Designing a nanobody against a putative nisin-resistance protein

The target was a putative nisin-resistance protein from Lactobacillales, possibly a single domain of it: MHKKIYKSVIVDLRGNTGGDMAPMILGLSAILPDGKLFSYVDRNNDLEPVTLKSGELNSNISTIKISDNKKIKKVPIAILIDSNTGSSGELTALCFKGIPNVKFFGSDSTGYTSANQTVYLYDGSTLQITSAFVKDRTNKIYKNVPINPDVQTNNSKSSAIEWIKSQLK

The starting nanobody, numbered sequentially along its chain, was: QVQLAESGGGLVQPGGSLRLSCSASGGVTFKRFAGWYRQAPGKQRELVASIYNGGIVTTNYADSVKGRFTISRDNVEKRVYLEMNNLKPEDTAVYYCNAVGIVFNYWGQGTQVTVSS

Computed backbone of the complex, before any changes:
Amino acid sequence: MHKKIYKSVIVDLRGNTGGDMAPMILGLSAILPDGKLFSYVDRNNDLEPVTLKSGELNSNISTIKISDNKKIKKVPIAILIDSNTGSSGELTALCFKGIPNVKFFGSDSTGYTSANQTVYLYDGSTLQITSAFVKDRTNKIYKNVPINPDVQTNNSKSSAIEWIKSQLK
Amino acid sequence: QVQLAESGGGLVQPGGSLRLSCSASGGVTFKRFAGWYRQAPGKQRELVASIYNGGIVTTNYADSVKGRFTISRDNVEKRVYLEMNNLKPEDTAVYYCNAVGIVFNYWGQGTQVTVSS
């Protein structure tokens, strides 16, 4: 990877219905602050954080380490979402909530903002025993509700570009 | 970084004793589930002993270790122990500690226990 200087970033999550969370988040590690990205929260309000540090997530989530993990300079970051942004696409988007240089554009995401716990039993069977929800950096809890954009628009990329231009002046 | 770390394994003669310890770091605790599993060469990993909190705290043991092994944890649920007494050659395996969070399962790297003359 060659050294690159960014003036702004557009993270396009429109149509991202999910997939493997770790590569998605780690691919964005240069523009995400280290520390807690979000937490799972259960019905007792117990928390299980997902954290980023030095190009790695929690070791139980992924063994992938991004060797070029330097942060880029603080620049405007636009996040594009739509009704097909779901599951780990939503979790990737939620990693950006509460960051001052970030703004969300588009339409409401899918609303797949819950998870279940799996327990492995003696006989090799598994048990699904807990529903969990997602808590973002601002302490908002998403209980099967969508992410709302900051700017509701059918023209999310154009709106994001206009906003970026206003931030760079 | 590693969130569970086992210690206390080693070589012991039949009839001997070992005490395994596992420590949790970061946000990981043994509050919901603490387990010791083992895997002998050529065999599948099996649950040996567990503490499960489903509202009432219960312990469970594999039939092969009942009365010989005892699982316990510390008061703050950051350490779990396996007291192993009257060890037999068939107890030879890599022993892994396990914690279950809200969504994720956590595993240590394992500690070797070898029971041999």
């Amino acid at each position: 990877m060659h050294k690159k200087i960014y003036k702004s970033v557009i993270v396009d999550l429109r149509g991202n219905t999910g997939g493997d969370m770790a590569p998605m988040i780690l691919g964005l590690s240069a523009i995400l602050p280290d520390g807690k990205l979000f937490s799972y929260v259960d019905r007792n309000n117990d928390l299980e954080p997902v954290t980023l540090k030095s190009g790695e997530l929690n070791s139980n989530i992924s063994t992938i380490k991004i060797s070029d993990n330097k942060k880029i300079k603080k620049v405007p970051i636009a996040i594009l979402i739509d009704s097909n942004t779901g599951s780990s696409g939503e979790l990737t988007a939620l990693c950006f909530k509460g960051i001052p240089n970030v703004k969300f554009f588009g339409s409401d995401s899918t609303g797949y903002t819950s998870a279940n716990q799996t327990v492995y039993l003696y006989d090799g069977s598994t048990l699904q025993i807990t529903s969990a929800f997602v808590k973002d950096r601002t302490n908002k809890i998403y209980k099967n509700v969508p992410i709302n954009p900051d700017v509701q628009t059918n023209n999310s990329k154009s709106s994001a570009i206009e906003w970026i231009k206003s931030q760079l002046k | 970084q590693v969130q569970l770390a086992e210690s206390g394994g080693g070589l012991v003669q039949p009839g001997g004793s070992l005490r395994l310890s596992c420590s949790a770091s970061g946000g990981v605790t043994f509050k919901r589930f603490a387990g010791w599993y083992r895997q002998a060469p050529g065999k599948q990993r099996e649950l040996v002993a567990s503490i499960y909190n489903g509202g009432i705290v219960t312990t469970n043991y594999a039939d092969s270790v009942k009365g010989r092994f005892t699982i316990s944890r510390d008061n703050v649920e950051k350490r779990v122990y396996l007291e192993m007494n009257n060890l037999k050659p068939e107890d030879t395996a890599v022993y892994y500690c396990n914690a279950v969070g809200i969504v994720f399962n956590y595993w240590g790297q394992g500690t070797q226990v070898t029971v041999s003359s």

Every structure here was computed, and every verdict on binding came from a prediction about the interface, not from a measurement.

The first variant put proline in place of the binder's Arg32, in CDR1, and serine in place of Gly101, in CDR3. Arg32 had formed salt bridges with the target's Asp42 and Asp46, while Gly101 only grazed Glu48 and Gln117. The edits left a weaker predicted binder than the starting design, our first reference. No reliable pose emerged, perhaps because proline cannot pair with those acids.

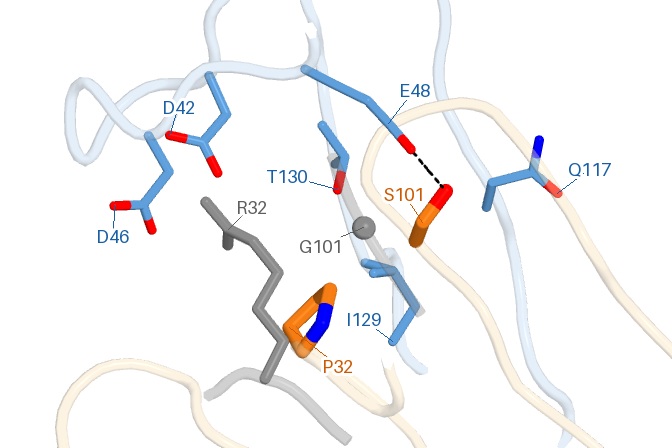
Proline at 32 and serine at 101 near target Asp42, Asp46 and Glu48, with old side chains gray, new ones orange and target residues blue. In every panel, a dashed line is a polar contact in that particular model; some don't hold up in repeat predictions, and the text doesn't count them.

Next came tyrosine in place of both Gly101 and Phe104. The phenylalanine had rested against the target's Tyr40, Glu48, Asn60 and Ile61, with a backbone hydrogen bond to Glu48. For predicted binding, the pair was beneficial, and this became the reference. In a shifted pose, Tyr101 lay against the target's Asp46 and Glu48, while Tyr104 kept the old contacts and added a hydrogen bond to the backbone of Pro49. Either addition may have helped.

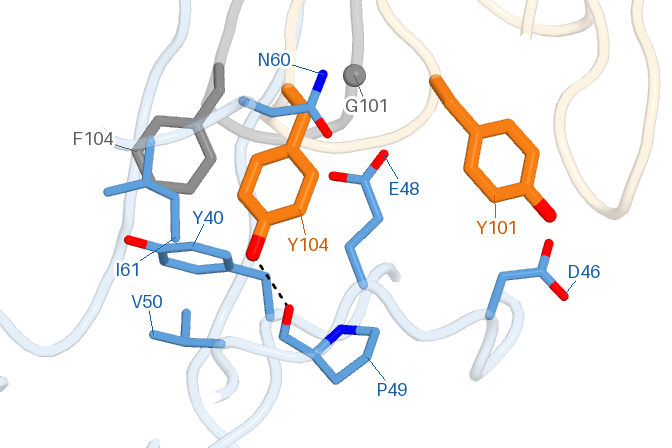
Tyrosines at 101 and 104, with target Tyr40, Asp46, Glu48 and Pro49.

The third variant had tyrosine in place of Phe33, arginine in place of Tyr101 and isoleucine in place of Val103. Phe33 had touched the target's Val119 and Ile129, Tyr101 its Asp46 and Glu48, and Val103 its Tyr40 and Ala115. The modelled interface was plausibly more stable, so all three were carried forward. Tyr33 kept both partners, Arg101 hydrogen-bonded to the backbone of the target's Leu47, and Ile103 also reached Asn116 and Ala132. A positive charge near acids and fuller hydrophobic packing were both reasonable explanations.

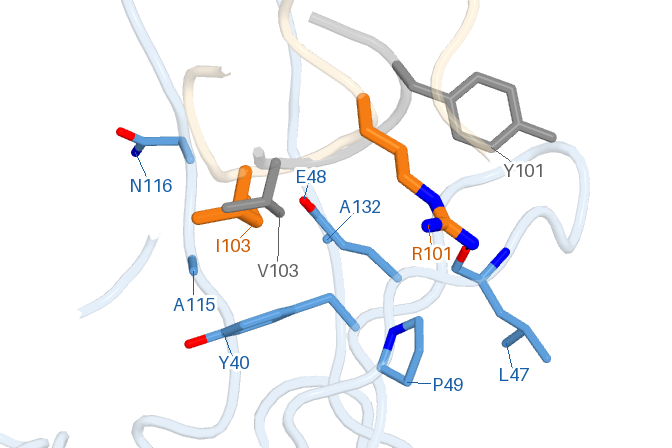
Arginine at 101 and isoleucine at 103, with target Tyr40, Leu47, Glu48 and Ala132.

Then came serine in place of Tyr33, which covered the target's Val119 and Ile129, and lysine in place of Tyr106, which hydrogen-bonded to its Glu48 and touched Asn60. This left a far weaker predicted binder, with no dependable pose. Removing two aromatic rings probably cost too much contact surface.

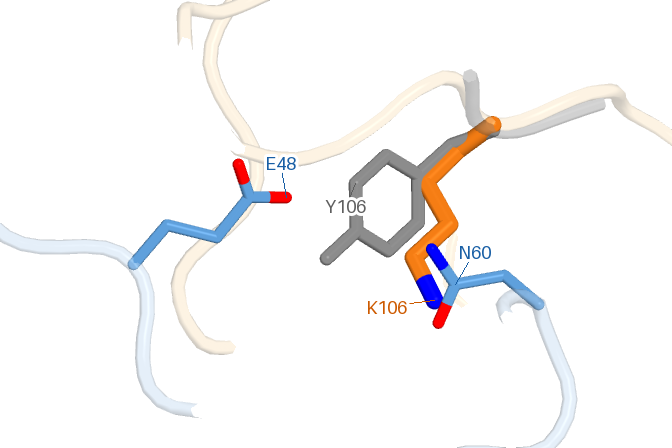
Lysine at 106, laid onto the earlier design's pose, beside target Glu48 and Asn60.

In CDR2, threonine went in place of both Gly54 and Ile56, neither of which had made lasting contact. For binding, this was predicted to be beneficial, and the variant became the reference. Thr54 settled against the target's Leu127 and Ile129, and the binder's Tyr52 exchanged Ile129 for Leu121. Thr56 still had no regular partner, so extra cover of this hydrophobic patch seemed the likelier cause, though the edits were not tested separately.

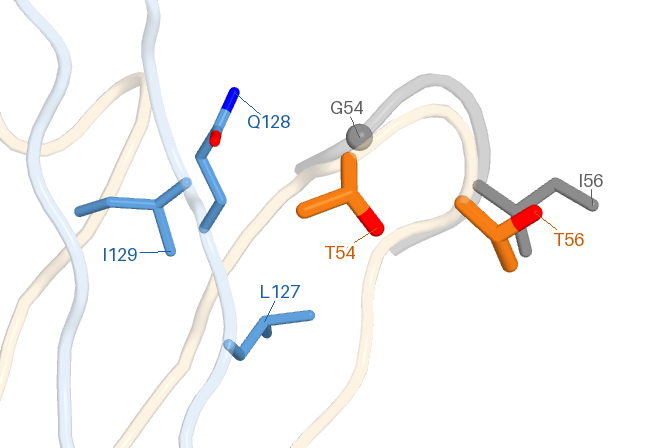
Threonines at 54 and 56, with target Leu127, Gln128 and Ile129.

The sixth variant put asparagine in place of Val100, which leaned on the target's Gln117 and Ile129, and histidine in place of Arg101, which engaged its Leu47 and Glu48. The predicted interface was plausibly much less stable, and no pose could be trusted. Asparagine may have suited Ile129 poorly, and histidine lacks arginine's reach and dependable charge.

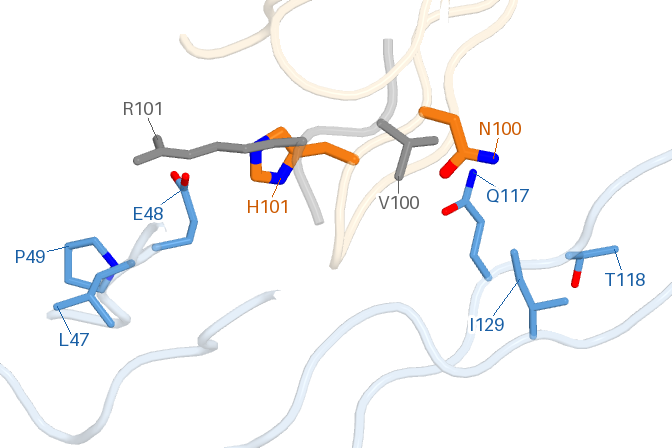
Asparagine at 100 and histidine at 101, with target Leu47, Glu48, Gln117 and Ile129.

Next, lysine went in place of Thr58, which had no consistent target contact, and isoleucine in place of Val100, the neighbor of the target's Gln117 and Ile129. That left an about equally good predicted binder, and the reference stood. Lys58 found no partner and Ile100 retained only Gln117, while the binder's Tyr52 took over from Thr54 against Ile129. The contacts seemed merely redistributed.

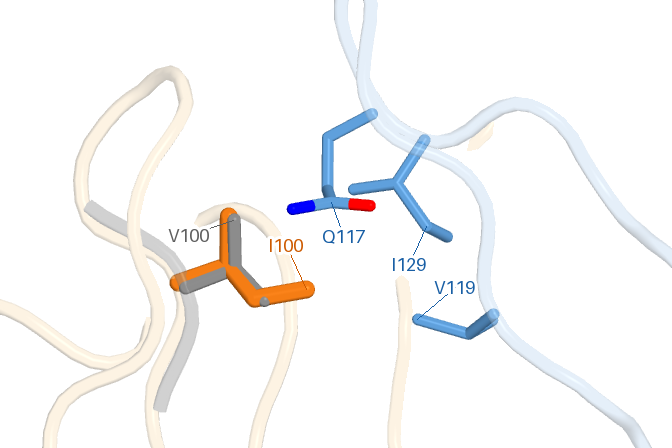
Isoleucine at 100, with target Gln117, Val119 and Ile129.

The eighth variant had glutamate in place of Arg101, beside the target's Glu48, and lysine in place of Ile102. That isoleucine had nestled among the target's Asp42, Asp46, Leu47 and Glu48, with backbone hydrogen bonds to Glu48 and Thr130. For predicted binding, the pair was very harmful, leaving no credible pose. Glutamate could have been repelled by the acids, and lysine may have fitted isoleucine's space badly.

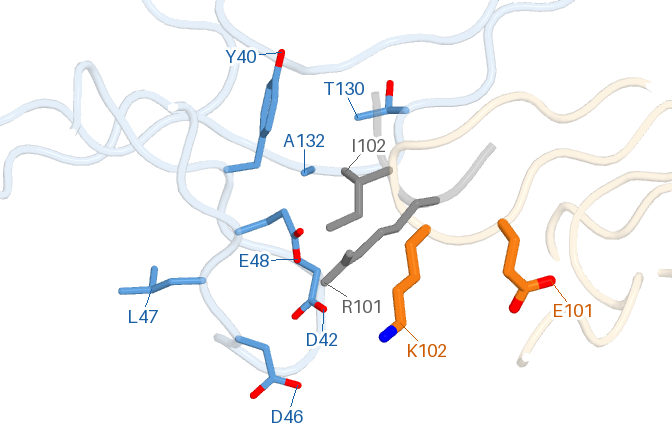
Glutamate at 101 and lysine at 102, with target Asp42, Asp46, Leu47 and Glu48.

Then tyrosine went in place of Arg101, the partner of the target's Leu47 and Glu48, and arginine in place of Ile103. The isoleucine had touched the target's Tyr40, Ala115, Asn116 and Ala132, its backbone bonding to Glu48 and Gln117. The computed interface was plausibly far less stable. Tyr101 touched only Asp46, and Arg103 kept just Tyr40 and the Gln117 bond. Since tyrosine at 101 had featured in an earlier gain, I suspected mainly the long, charged arginine in a largely nonpolar site.

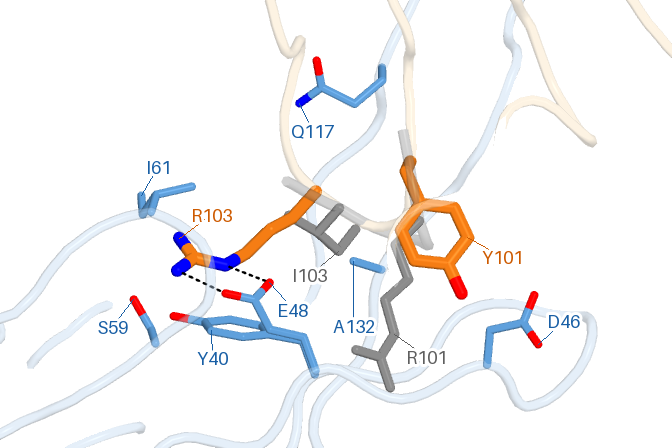
Tyrosine at 101 and arginine at 103, with target Tyr40, Asp46 and Gln117.

The tenth variant put phenylalanine in place of Arg32, which paired with the target's Asp42 and Asp46, and threonine in place of Ile103, which sat by its Tyr40 and Ala132. The edits left a much weaker predicted binder, without a convincing pose. Lost salt bridges and a smaller, more polar residue at 103 could each have contributed.

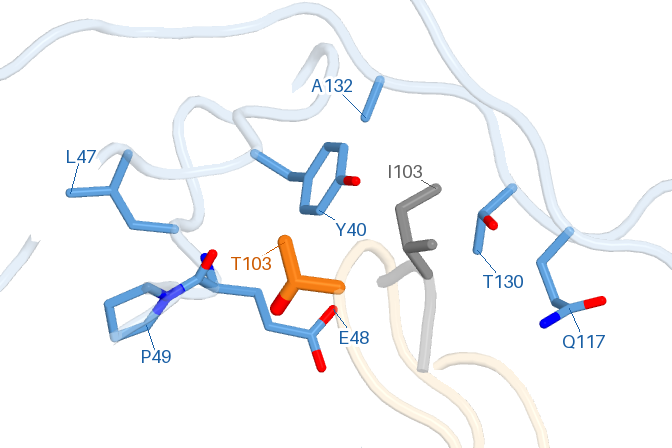
Threonine at 103, laid onto the earlier design's pose, with target Tyr40, Glu48 and Ala132.

Next came isoleucine in place of Arg101, next to the target's Leu47 and Glu48, and histidine in place of Ile103, next to its Tyr40 and Ala115. For binding, this was predicted to be strongly harmful, and the pose was unresolved. Isoleucine's side chain cannot donate arginine's hydrogen bond, and a polar ring may have fitted poorly at 103.

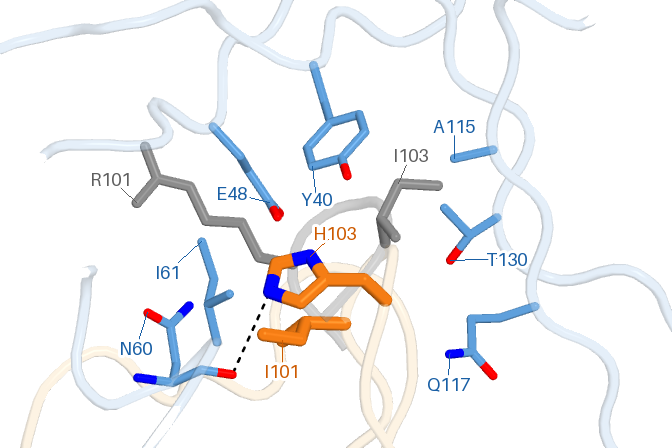
Isoleucine at 101 and histidine at 103, with target Tyr40, Glu48 and Ala115.

The twelfth variant restored two starting residues, glycine in place of Arg101 and valine in place of Ile103, whose partners included the target's Leu47 and Ala132 respectively. The modelled interface was plausibly much less stable. Gly101 only brushed the target, and Val103 lost Asn116, Ala132 and the backbone bond to Gln117. This suggested that the two larger side chains, taken together, mattered.

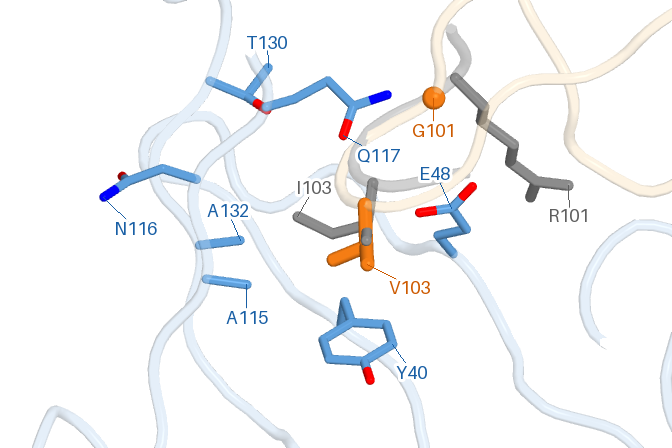
Glycine at 101 and valine at 103, with target Tyr40, Glu48, Asn116 and Ala132.

Those two edits were then combined with isoleucine in place of Val100, which had touched the target's Gln117 and Ile129. This left a predicted binder far weaker than the reference. The pose moved, Ile100 met the target's Val119, and the binder's Arg32 lost its salt bridge to Asp46. Extra bulk at 100 apparently could not compensate for trimming its neighbors.

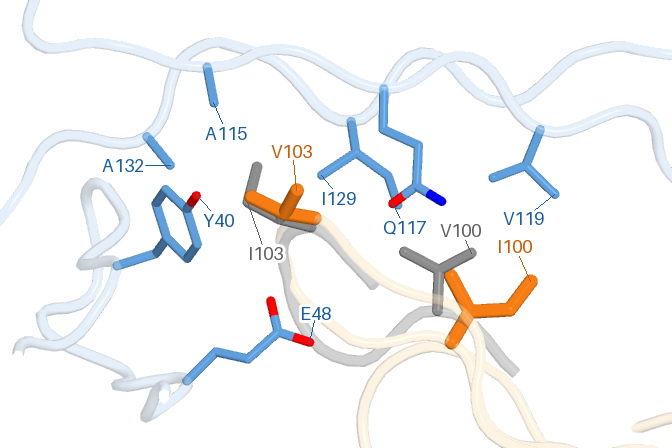
Isoleucine at 100 and valine at 103, with target Tyr40, Gln117 and Val119.

Another variant had aspartate in place of Thr54, which lay on the target's Leu127 and Ile129, and glycine in place of Arg101, which bonded to its Leu47. For predicted binding, the pair was very harmful. The binder shifted, Asp54 made no sustained contact, and Gly101 scarcely reached Glu48. A carboxylate probably suited the hydrophobic patch poorly, although arginine's removal could also explain the drop.

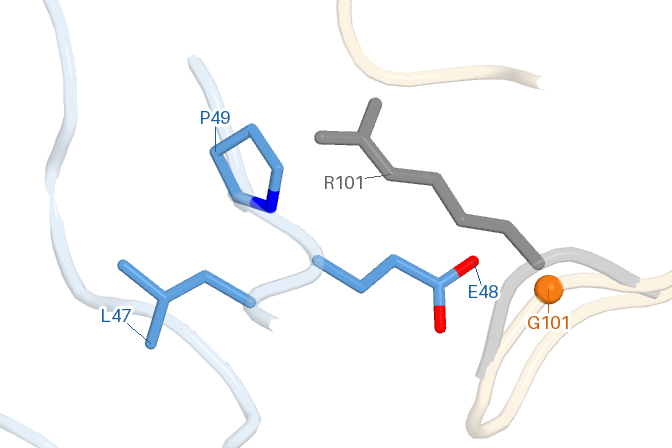
Glycine at 101, with target Leu47, Glu48 and Pro49.

Then came aspartate in place of Tyr33, the ring over the target's Val119 and Ile129, and lysine in place of Asn105, whose backbone bonded to the target's Asn60. The predicted interface was plausibly far less stable. Both new residues only skimmed the surface, and the binder's Arg32 again let go of Asp46. Trading a ring for a charge on nonpolar ground was a likely contributor.

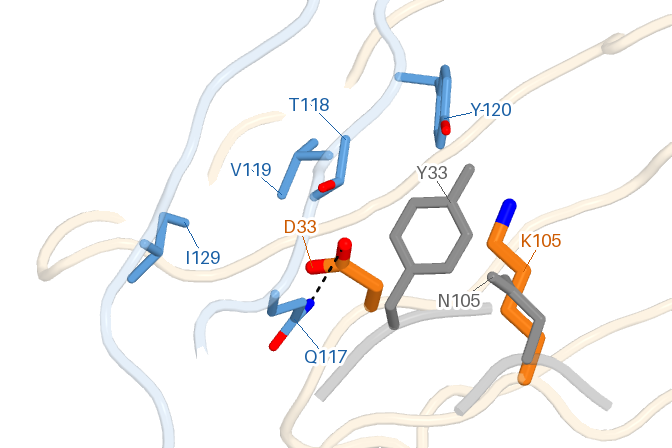
Aspartate at 33 and lysine at 105, with target Val119, Tyr120 and Ile129.

The sixteenth variant put arginine in place of both Lys31, which formed a salt bridge with the target's Asp46, and Ile102, which sat among its Asp42, Asp46, Leu47 and Glu48. This left a much weaker predicted binder, with no reliable placement. The edit at 31 preserved charge, so I suspected 102, where fit may have mattered more than attraction to the acids.

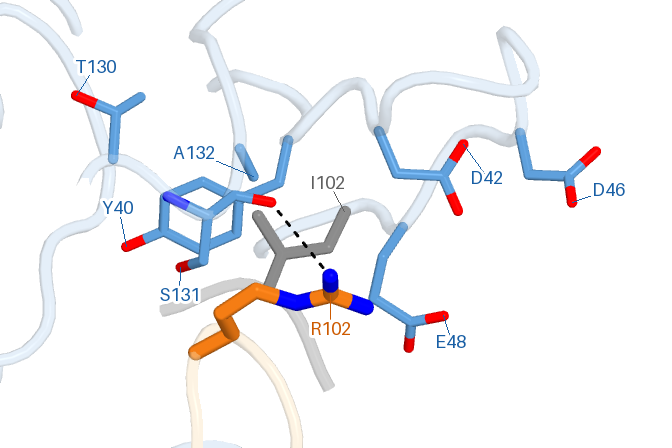
Arginine at 102, with target Asp42, Asp46, Glu48 and Thr130.

Next, leucine went in place of Tyr33, against the target's Val119 and Ile129, and aspartate in place of Tyr52, against its Leu121 and Leu127. For binding, the edits were predicted to be severely harmful. In an altered pose, Leu33 just grazed the target's Tyr120 and Tyr122, and Asp52 had no stable partner. The hydrophobic patch had lost two broad rings, which probably loosened that side of the interface.

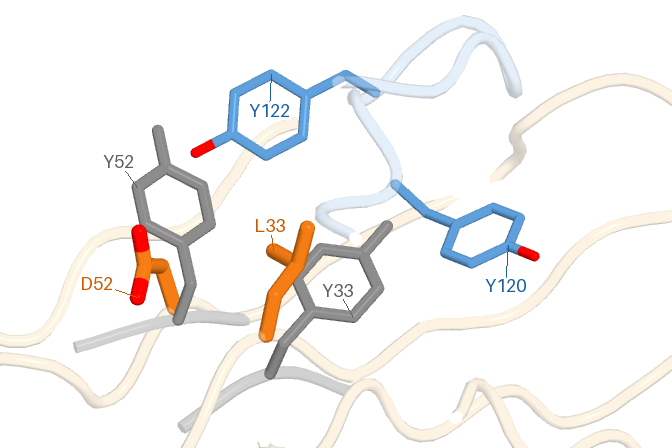
Leucine at 33 and aspartate at 52, with the old binder laid onto the new pose, and target Tyr120 and Tyr122.

The eighteenth variant had glycine in place of Arg101, which engaged the target's Leu47 and Glu48, and phenylalanine in place of Tyr104, which in the reference hydrogen-bonded to the target's Tyr40. The computed interface was plausibly much less stable. Phe104 still packed extensively but lacked that bond, and a change of pose pulled the binder's Tyr33 off Val119 and Ile129. Every return to glycine at 101 had fared badly, implicating arginine's loss, though always alongside other edits.

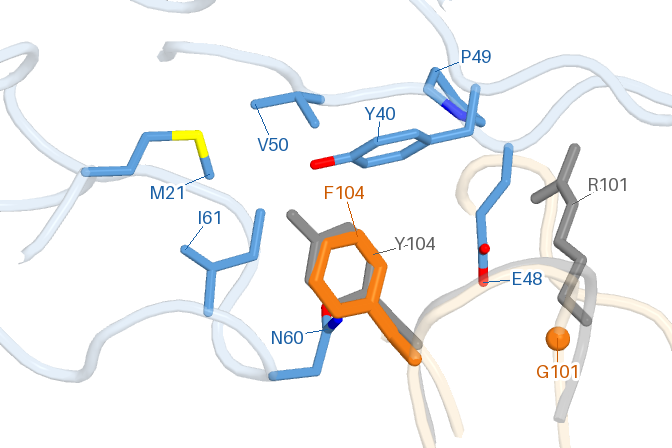
Glycine at 101 and phenylalanine at 104, with target Tyr40, Glu48, Val50 and Ile61.

The best design was therefore the fifth variant, carrying Tyr33, Thr54, Thr56, Arg101, Ile103 and Tyr104. It was predicted to bind far better than the start, with moderate confidence in its interface.

Its sequence was: QVQLAESGGGLVQPGGSLRLSCSASGGVTFKRYAGWYRQAPGKQRELVASIYNTGTVTTNYADSVKGRFTISRDNVEKRVYLEMNNLKPEDTAVYYCNAVRIIYNYWGQGTQVTVSS

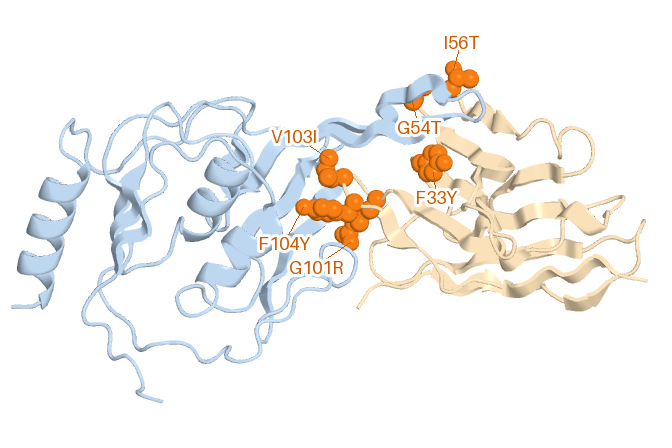
The whole final complex, with the target pale blue, the binder pale orange and side chains that differ from the start as orange spheres.

So what did this target want? The predictions favored a CDR3 whose backbone bonded to the target's Glu48 and Gln117, with a branched hydrophobic residue at 100, arginine at 101, isoleucines at 102 and 103, and tyrosines at 104 and 106. They favored positive charges at binder positions 31 and 32, facing the target's Asp42 and Asp46. Over the target's Val119, Leu121, Leu127 and Ile129, they favored aromatic rings at 33 and 52 and threonine at 54. They disfavored acids against that patch, charges at 102, polar or charged residues at 103, and giving up the arginines at 32 and 101. Because edits always came in groups, each single-position preference remained an inference.